# Fitting a nanobody to the sheet of OmpA/MotB

The nanobody in this design covers a patch of β-sheet on an OmpA/MotB protein from Pseudomonadota, along with a neighboring loop and a bit of helix. The surface mixes aliphatic and aromatic side chains with charged ones.

Target sequence: MLKPEGRAKLDDLAGKVQGINLEVVIAVGHTDSTGAAAYNQALSVRRAEAVKAYLVSKGIESNRIYTEGKGLTQPVADNATREGRSKNRRVEVEVVGTRKN

Starting nanobody: QVQLVESGGGLVQAGGSLRLSCAASGSSLDIILLGWYRQAPGKQREVVATSLSDGEINYADSVKGRFTISRDNDKNTVDLQMNNLKPEDTADYYCRALFRIRDGVIAYYWGQGTQVTVSS

Computed backbone of the complex, before any changes:
């Protein structure tokens, strides 16, 4: 289940998709550095897939959503701090498409 | 450096068939999407068919059942088999690639295009 903050961001993204000719949505899951690499790889995939499932529920075709997980390998903040780990536990979403006329 | 090399366009009578081919080349590519787009005169460029690296395939409604995309991951090629062609399929057809250069960086490339003309 996605957190309310995450759902709000995805709702905004789903709304913006209505204004474009959608090509693909790219969702990449990440973890912090706690736990084994293999566990974190699987967790990051599950996070990306949860985002995909949510976007499908908002009307985006599943075959336009690419998911992958990067586990703990791509931190964006300091894993030594609680705040840094929270920032690393994320799914990065990119929408690729062209402007409607 | 990524290069997209397209082939297979030309003139064909309505009801006929053409096969377009596109090869993506370059060093160590992490390709996310290979596909075909088209642009008819006076219209916006539109998706025709796309193949994601996880096996997902998408077709424009206007070509479903007539066009088939196929991908060869070993050769990094994507082909578009176009059957039962109609005059409204006349357009410049473009190969499109999306690939990851590095974490968080997506590169987008278009081919030069190949003209398909369908005469009535």
């Amino acid at each position: 289940m996605l957190k309310p903050e995450g759902r709000a961001k995805l709702d905004d993204l789903a709304g913006k998709v209505q204004g474009i000719n959608l090509e693909v949505v790219i969702a990449v899951g990440h973890t912090d550095s706690t736990g084994a690499a293999a566990y974190n790889q699987a967790l990051s995939v599950r996070r990306a897939e949860a985002v995909k499932a949510y976007l499908v529920s908002k009307g985006i075709e599943s075959n336009r959503i690419y998911t992958e997980g990067k586990g703990l390998t791509q931190p964006v903040a300091d894993n030594a701090t609680r705040e840094g780990r929270s920032k690393n536990r994320r799914v990065e979403v990119e929408v690729v498409g062209t402007r409607k006329n | 450096q990524v290069q997209l090399v397209e082939s297979g366009g030309g003139l064909v009578q309505a009801g006929g068939s053409l096969r377009l081919s596109c090869a993506a080349s370059g060093s160590s590519l992490d390709i996310i999407l290979l596909g075909w787009y088209r642009q008819a005169p006076g219209k916006q460029r539109e998706v025709v068919a796309t193949s994601l690296s996880d096996g997902e395939i998408n077709y424009a409604d206007s070509v479903k059942g007539r066009f088939t995309i196929s991908r060869d991951n070993d050769k990094n090629t994507v082909d578009l088999q176009m059957n039962n062609l109609k005059p409204e399929d006349t357009a410049d057809y473009y190969c499109r690639a999306l690939f990851r250069i590095r974490d968080g960086v997506i590169a987008y490339y278009w081919g030069q295009g190949t003209q398909v003309t369908v005469s009535s």

Every structure and binding outcome here is a prediction, with no affinity measurement behind it. Numbering runs sequentially along each chain rather than following an antibody scheme. Swaps are always in the binder, and each variant is built on, and compared with, the best design so far.

## CDR3 and the strands

Y108R improves predicted binding. The starting design cannot be placed on the target with confidence, whereas this variant can, with the CDR3 arginine lying against target V96. The swap is kept.

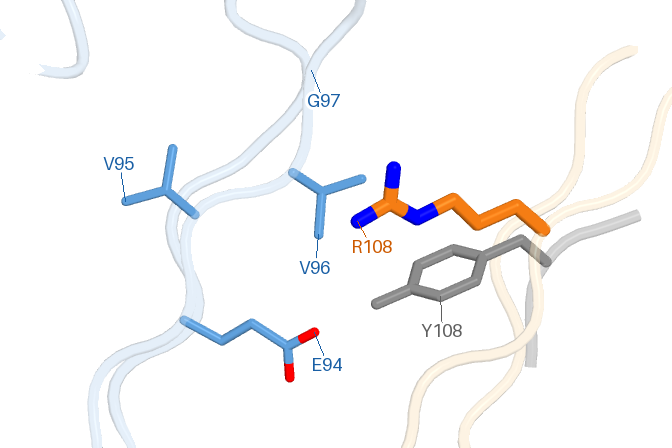
Y108R near target E94, V95, V96 and G97, with the old side chain gray, the new one orange and target residues blue. Here and below, any dashes link polar atoms that lie close in one sampled model; some don't hold up in repeat predictions, and the text doesn't count them.

With I106K, predicted affinity is lower. The isoleucine rests on target I26, and with lysine the pose becomes uncertain. A charge probably suits this greasy spot poorly.

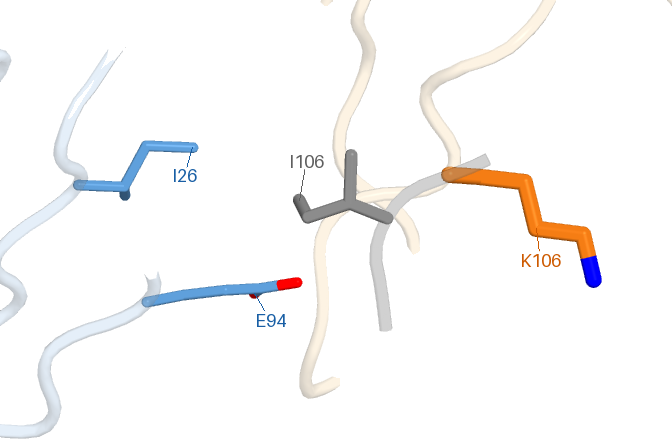
I106K beside target I26 and E94.

## CDR1 and CDR2 around target Y66

I32L is disfavored by the calculation. In CDR1, I32 nestles against target I26 and Y66, but its isomer leucine yields no reliable pose. Shape seems to matter as well as hydrophobicity.

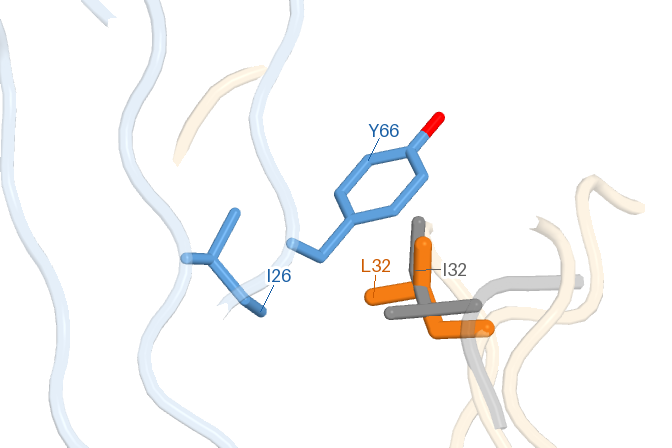
I32L beside target I26 and Y66.

D54Y reduces predicted binding. The CDR2 aspartate sits against target Y66, and tyrosine leaves the placement unresolved, perhaps because the ring needs too much room.

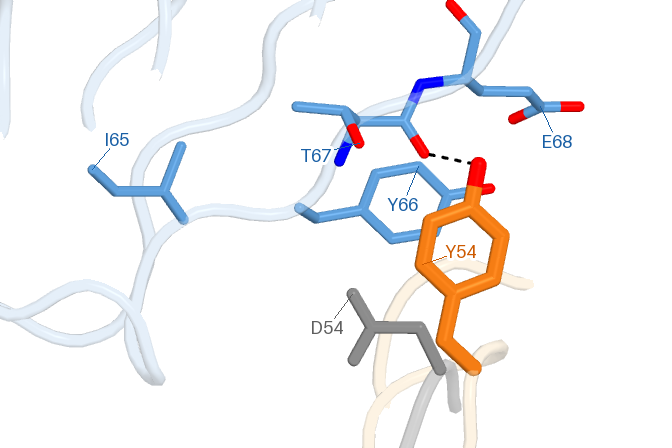
D54Y near target I65, Y66, T67 and E68.

E56Y/N58H/R108V is computed to be unfavorable. Binder E56 forms a salt bridge with target K52, N58 hydrogen-bonds to target E61, N63 and R64, and R108 touches target V96. Replacing them together leaves no dependable pose, and no single swap can be blamed.

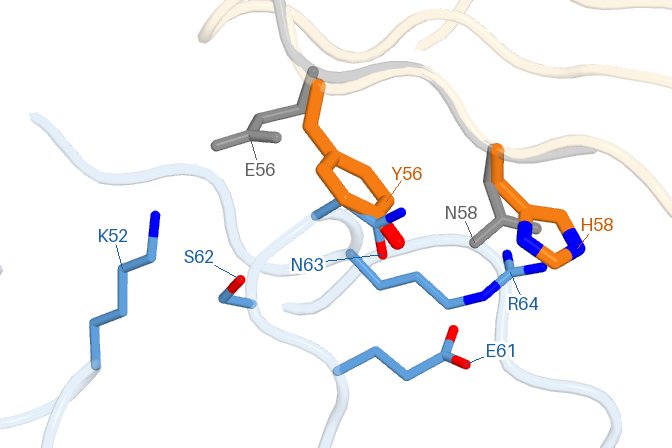
N58H and E56Y, laid onto the earlier pose, near target K52, E61, S62, N63 and R64.

For T50Q, predicted affinity is lower and the pose is uncertain. This CDR2 threonine has no stable target contact to lose, so the contacts offer no explanation.

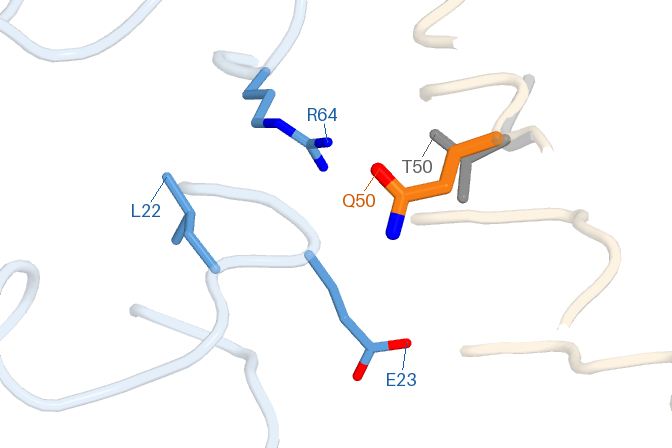
T50Q, laid onto the earlier pose, near target L22, E23 and R64.

## The CDR3 tip and the target's glutamates

D103Y is strongly favored by the calculation and carries forward. The aspartate hydrogen-bonds to target Q74, while the tyrosine lies across target E92 and E94. Binder R100 trades its salt bridge with target E68 for one with E92, leaves the like charge of target K70 and settles against target V28. Binder L98 meets target E23 as Y37 loses that contact. Removing a negative charge plausibly helps the loop sit on these glutamates.

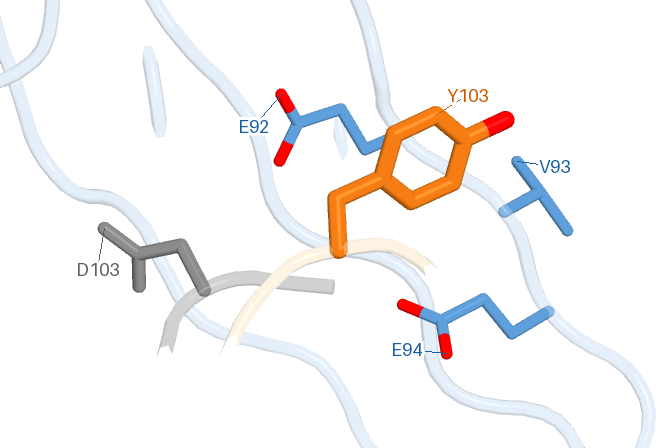
D103Y near target E92, V93 and E94, with the old binder laid onto the new pose.

With E56D/I57Q/R100S, predicted affinity is far lower and no trustworthy pose remains. Gone are binder E56's salt bridge to target K52, I57's backbone hydrogen bond to target N63, and R100's bridges to target E92 and E94. Losing the arginine looks costly, but it is not tested alone.

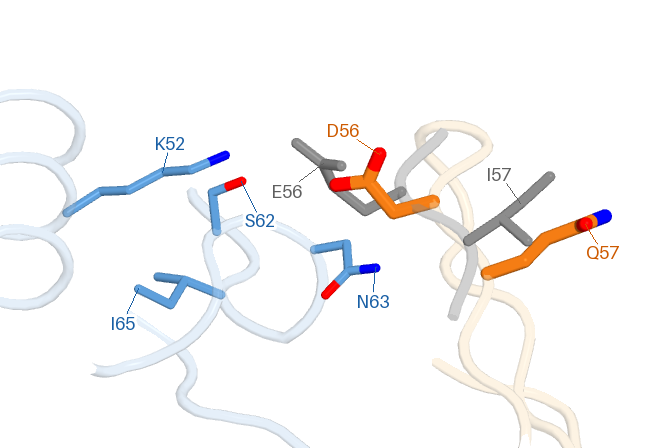
E56D and I57Q near target K52, S62, N63 and I65.

I106T sharply reduces predicted binding. The isoleucine, by now resting on target V96, gives way to a threonine that hydrogen-bonds to target E68. Binder R100 loses its hold on target V28, E92 and E94, which likely outweighs the new bond.

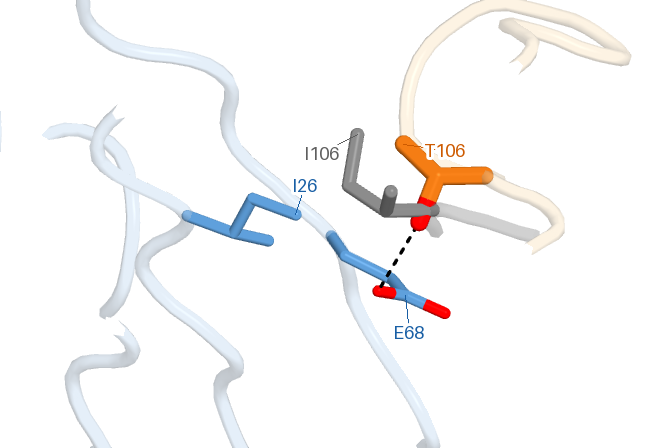
I106T near target I26 and E68, with the old binder laid onto the new pose.

D30K/F99L/I106T is computed to be favorable, and all three swaps are kept. Where D30 in CDR1 has no lasting contact, lysine hydrogen-bonds to target Y66 and pairs with target E68. Position 99 makes no steady contact either way. This time T106 stays on target V96 and hydrogen-bonds to target E94. Binder R108 gains a bond to the backbone of target G97, while L33 slips off target V24. The lysine is an appealing explanation but is not isolated, and the threonine's effect evidently depends on its company.

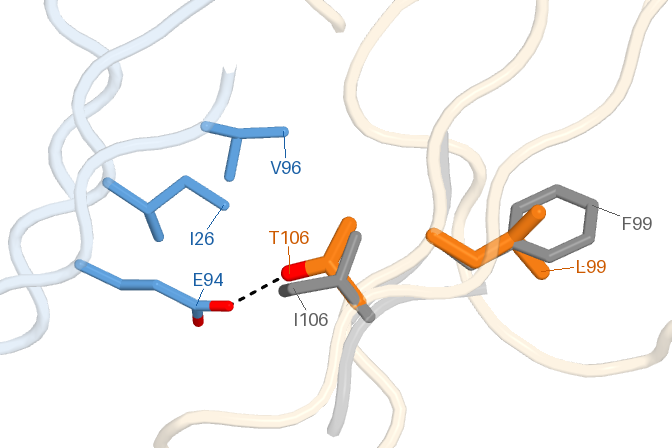
I106T and F99L near target I26, E94 and V96.

G104H is strongly disfavored by the calculation. The glycine's backbone hydrogen-bonds to target E94, which histidine only grazes. The loop may need glycine's flexibility or small size to come this close.

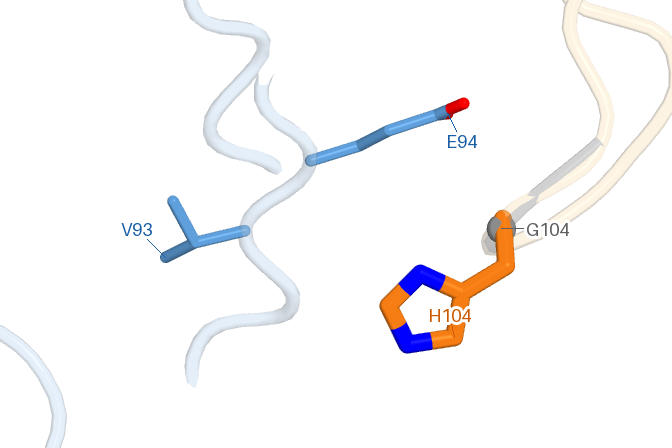
G104H beside target V93 and E94.

Y103D, a reversion, lowers predicted affinity. Like the tyrosine, the aspartate touches target E92, but now like charges meet. It finds a salt bridge with target R90, and binder Q44 and R108 gain contacts with target N101 and V96. However, binder G104 loses its bond to target E94. Both directions of this swap suggest that an acid fits poorly here.

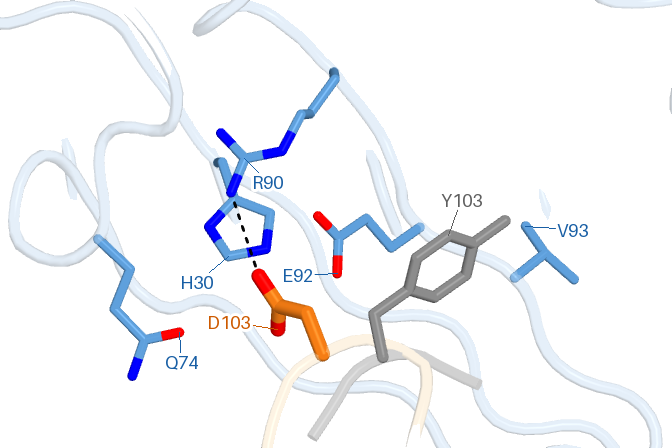
Y103D among target H30, Q74, R90, E92 and V93.

R102A greatly reduces predicted binding, although the arginine hardly reaches target E94 and alanine makes no steady contact. The losses lie elsewhere: binder R100's bridge to target E92, G104's bond to target E94 and R108's bond to target G97. R102 may support the loop's shape or offset the nearby negative charge.

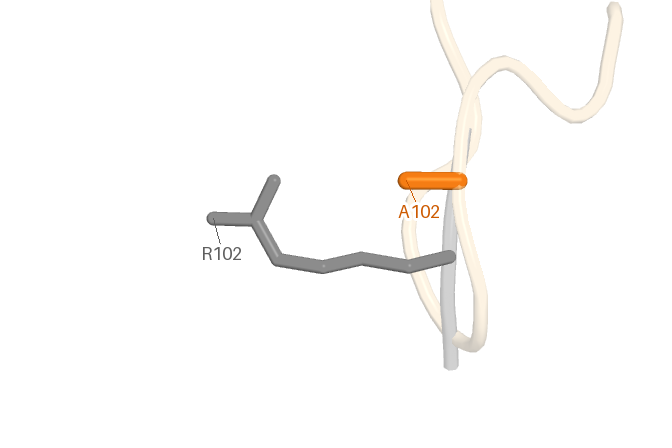
R102A, with no target residue close enough to be drawn.

## The middle of the sheet and its borders

For I32K, predicted affinity is much lower. Lysine gives up the isoleucine's contact with target I26, while hydrogen-bonding to target Y66 and pairing with target E68. Binder Q44 reaches target N101, but K30 loses its bond to target Y66 and E56 its bridge to target K52. The new lysine seems to compete with K30 at the expense of a hydrophobic contact.

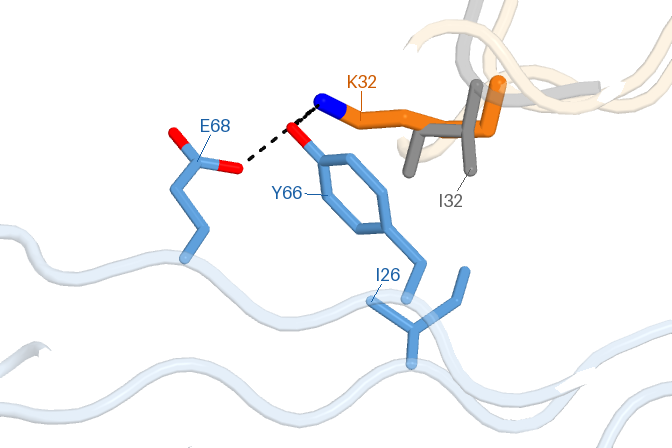
I32K near target I26, Y66 and E68.

L98I improves predicted binding and joins the best design so far. Both side chains touch target E23 and V96, but isoleucine also reaches target V24. Binder L33 returns to that same valine, and R108 to target V96. Branching nearer the backbone apparently fills this space more snugly.

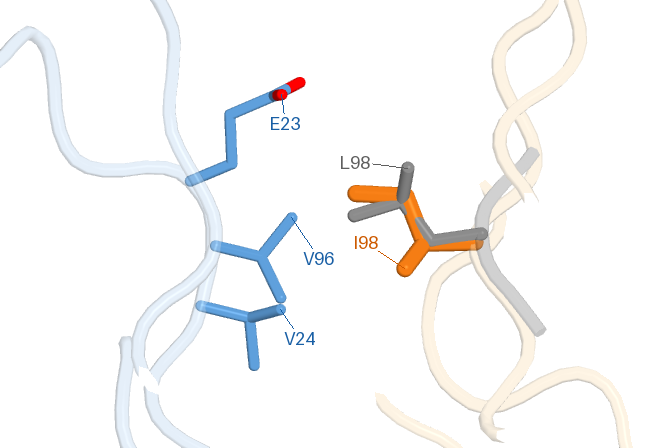
L98I among target E23, V24 and V96.

K30R leaves predicted binding essentially unchanged. Arginine keeps the hydrogen bond to target Y66 without the salt bridge to target E68, suggesting that this bridge is dispensable. Lysine stays.

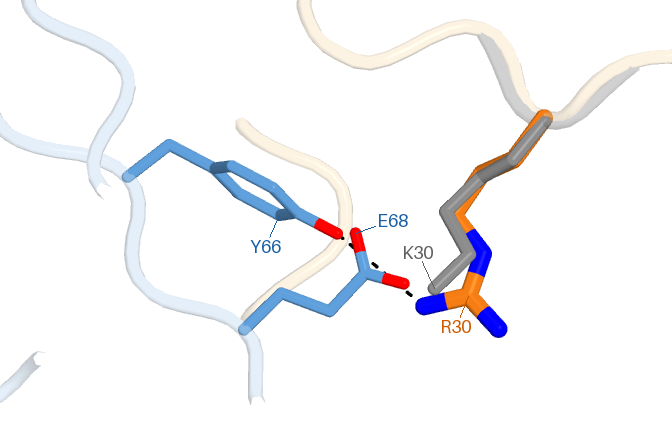
K30R beside target Y66 and E68.

T106L is computed to be highly unfavorable. Threonine rests on target V96, whereas leucine meets target I26 and E68 in a different pose. Size alone is an unlikely cause, since isoleucine also sits on V96 in an earlier design. Branching at the β-carbon may help, though threonine's mixed results show it is no guarantee.

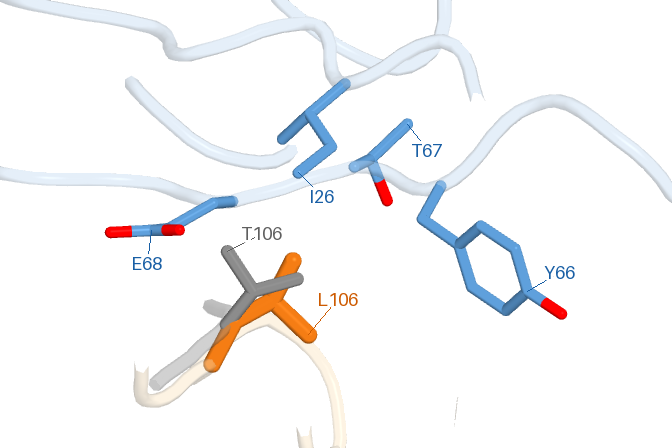
T106L near target I26, Y66, T67 and E68, with the old binder laid onto the new pose.

R108K makes no appreciable difference to predicted affinity. Lysine still lies against target V96 but lacks the hydrogen bond to the backbone of target G97, so that bond seems to add little. Arginine stays.

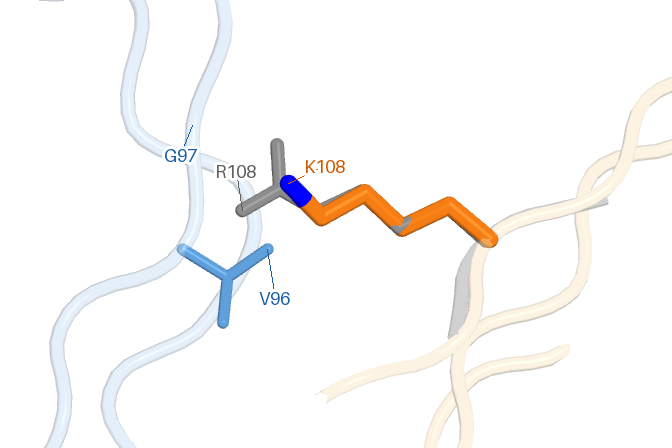
R108K beside target V96 and G97.

## The whole interface

The best design overall carries D30K/L98I/F99L/D103Y/I106T/Y108R. Its modelled interface is confident, and its predicted affinity is far higher than that of the starting nanobody.

Final nanobody: QVQLVESGGGLVQAGGSLRLSCAASGSSLKIILLGWYRQAPGKQREVVATSLSDGEINYADSVKGRFTISRDNDKNTVDLQMNNLKPEDTADYYCRAILRIRYGVTARYWGQGTQVTVSS

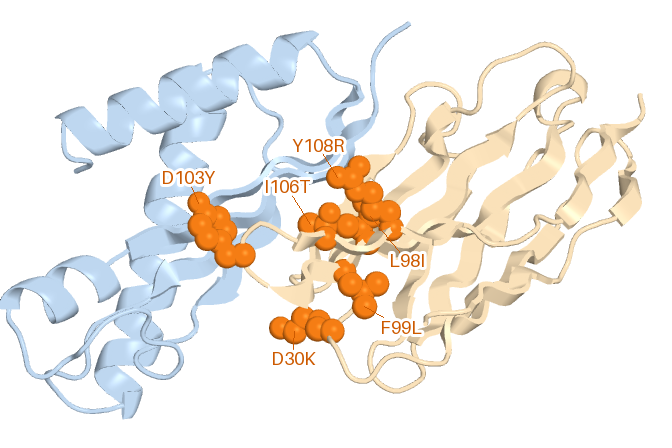
The final complex, with the target pale blue, the binder pale orange and side chains that differ from the start as orange spheres.

The predictions favor well-shaped aliphatic cover for target V24, I26 and V96, with isoleucine ahead of leucine at binder positions 32 and 98. Threonine at 106 serves alongside K30 and L99, but not without that pair of swaps. A long, basic side chain, either arginine or lysine, suits positions 30 and 108.

At target E92 and E94, the favored arrangement is binder R100 for salt bridges, tyrosine at 103, glycine at 104 and arginine at 102, despite its scant contact. Binder R96 and Y37 engage target E23, though neither is tested by a swap. In CDR2, the calculations support keeping T50, D54 beside target Y66, and E56 through N58 against target K52, N63 and R64, a stretch tested only in combined swaps.

They disfavor lysine at binder positions 32 and 106, leucine at 106, an acid at 103, and bulky rings at 54 and 104. Above all, they argue against a new polar contact that comes at the cost of CDR3's hold on target E92 and E94.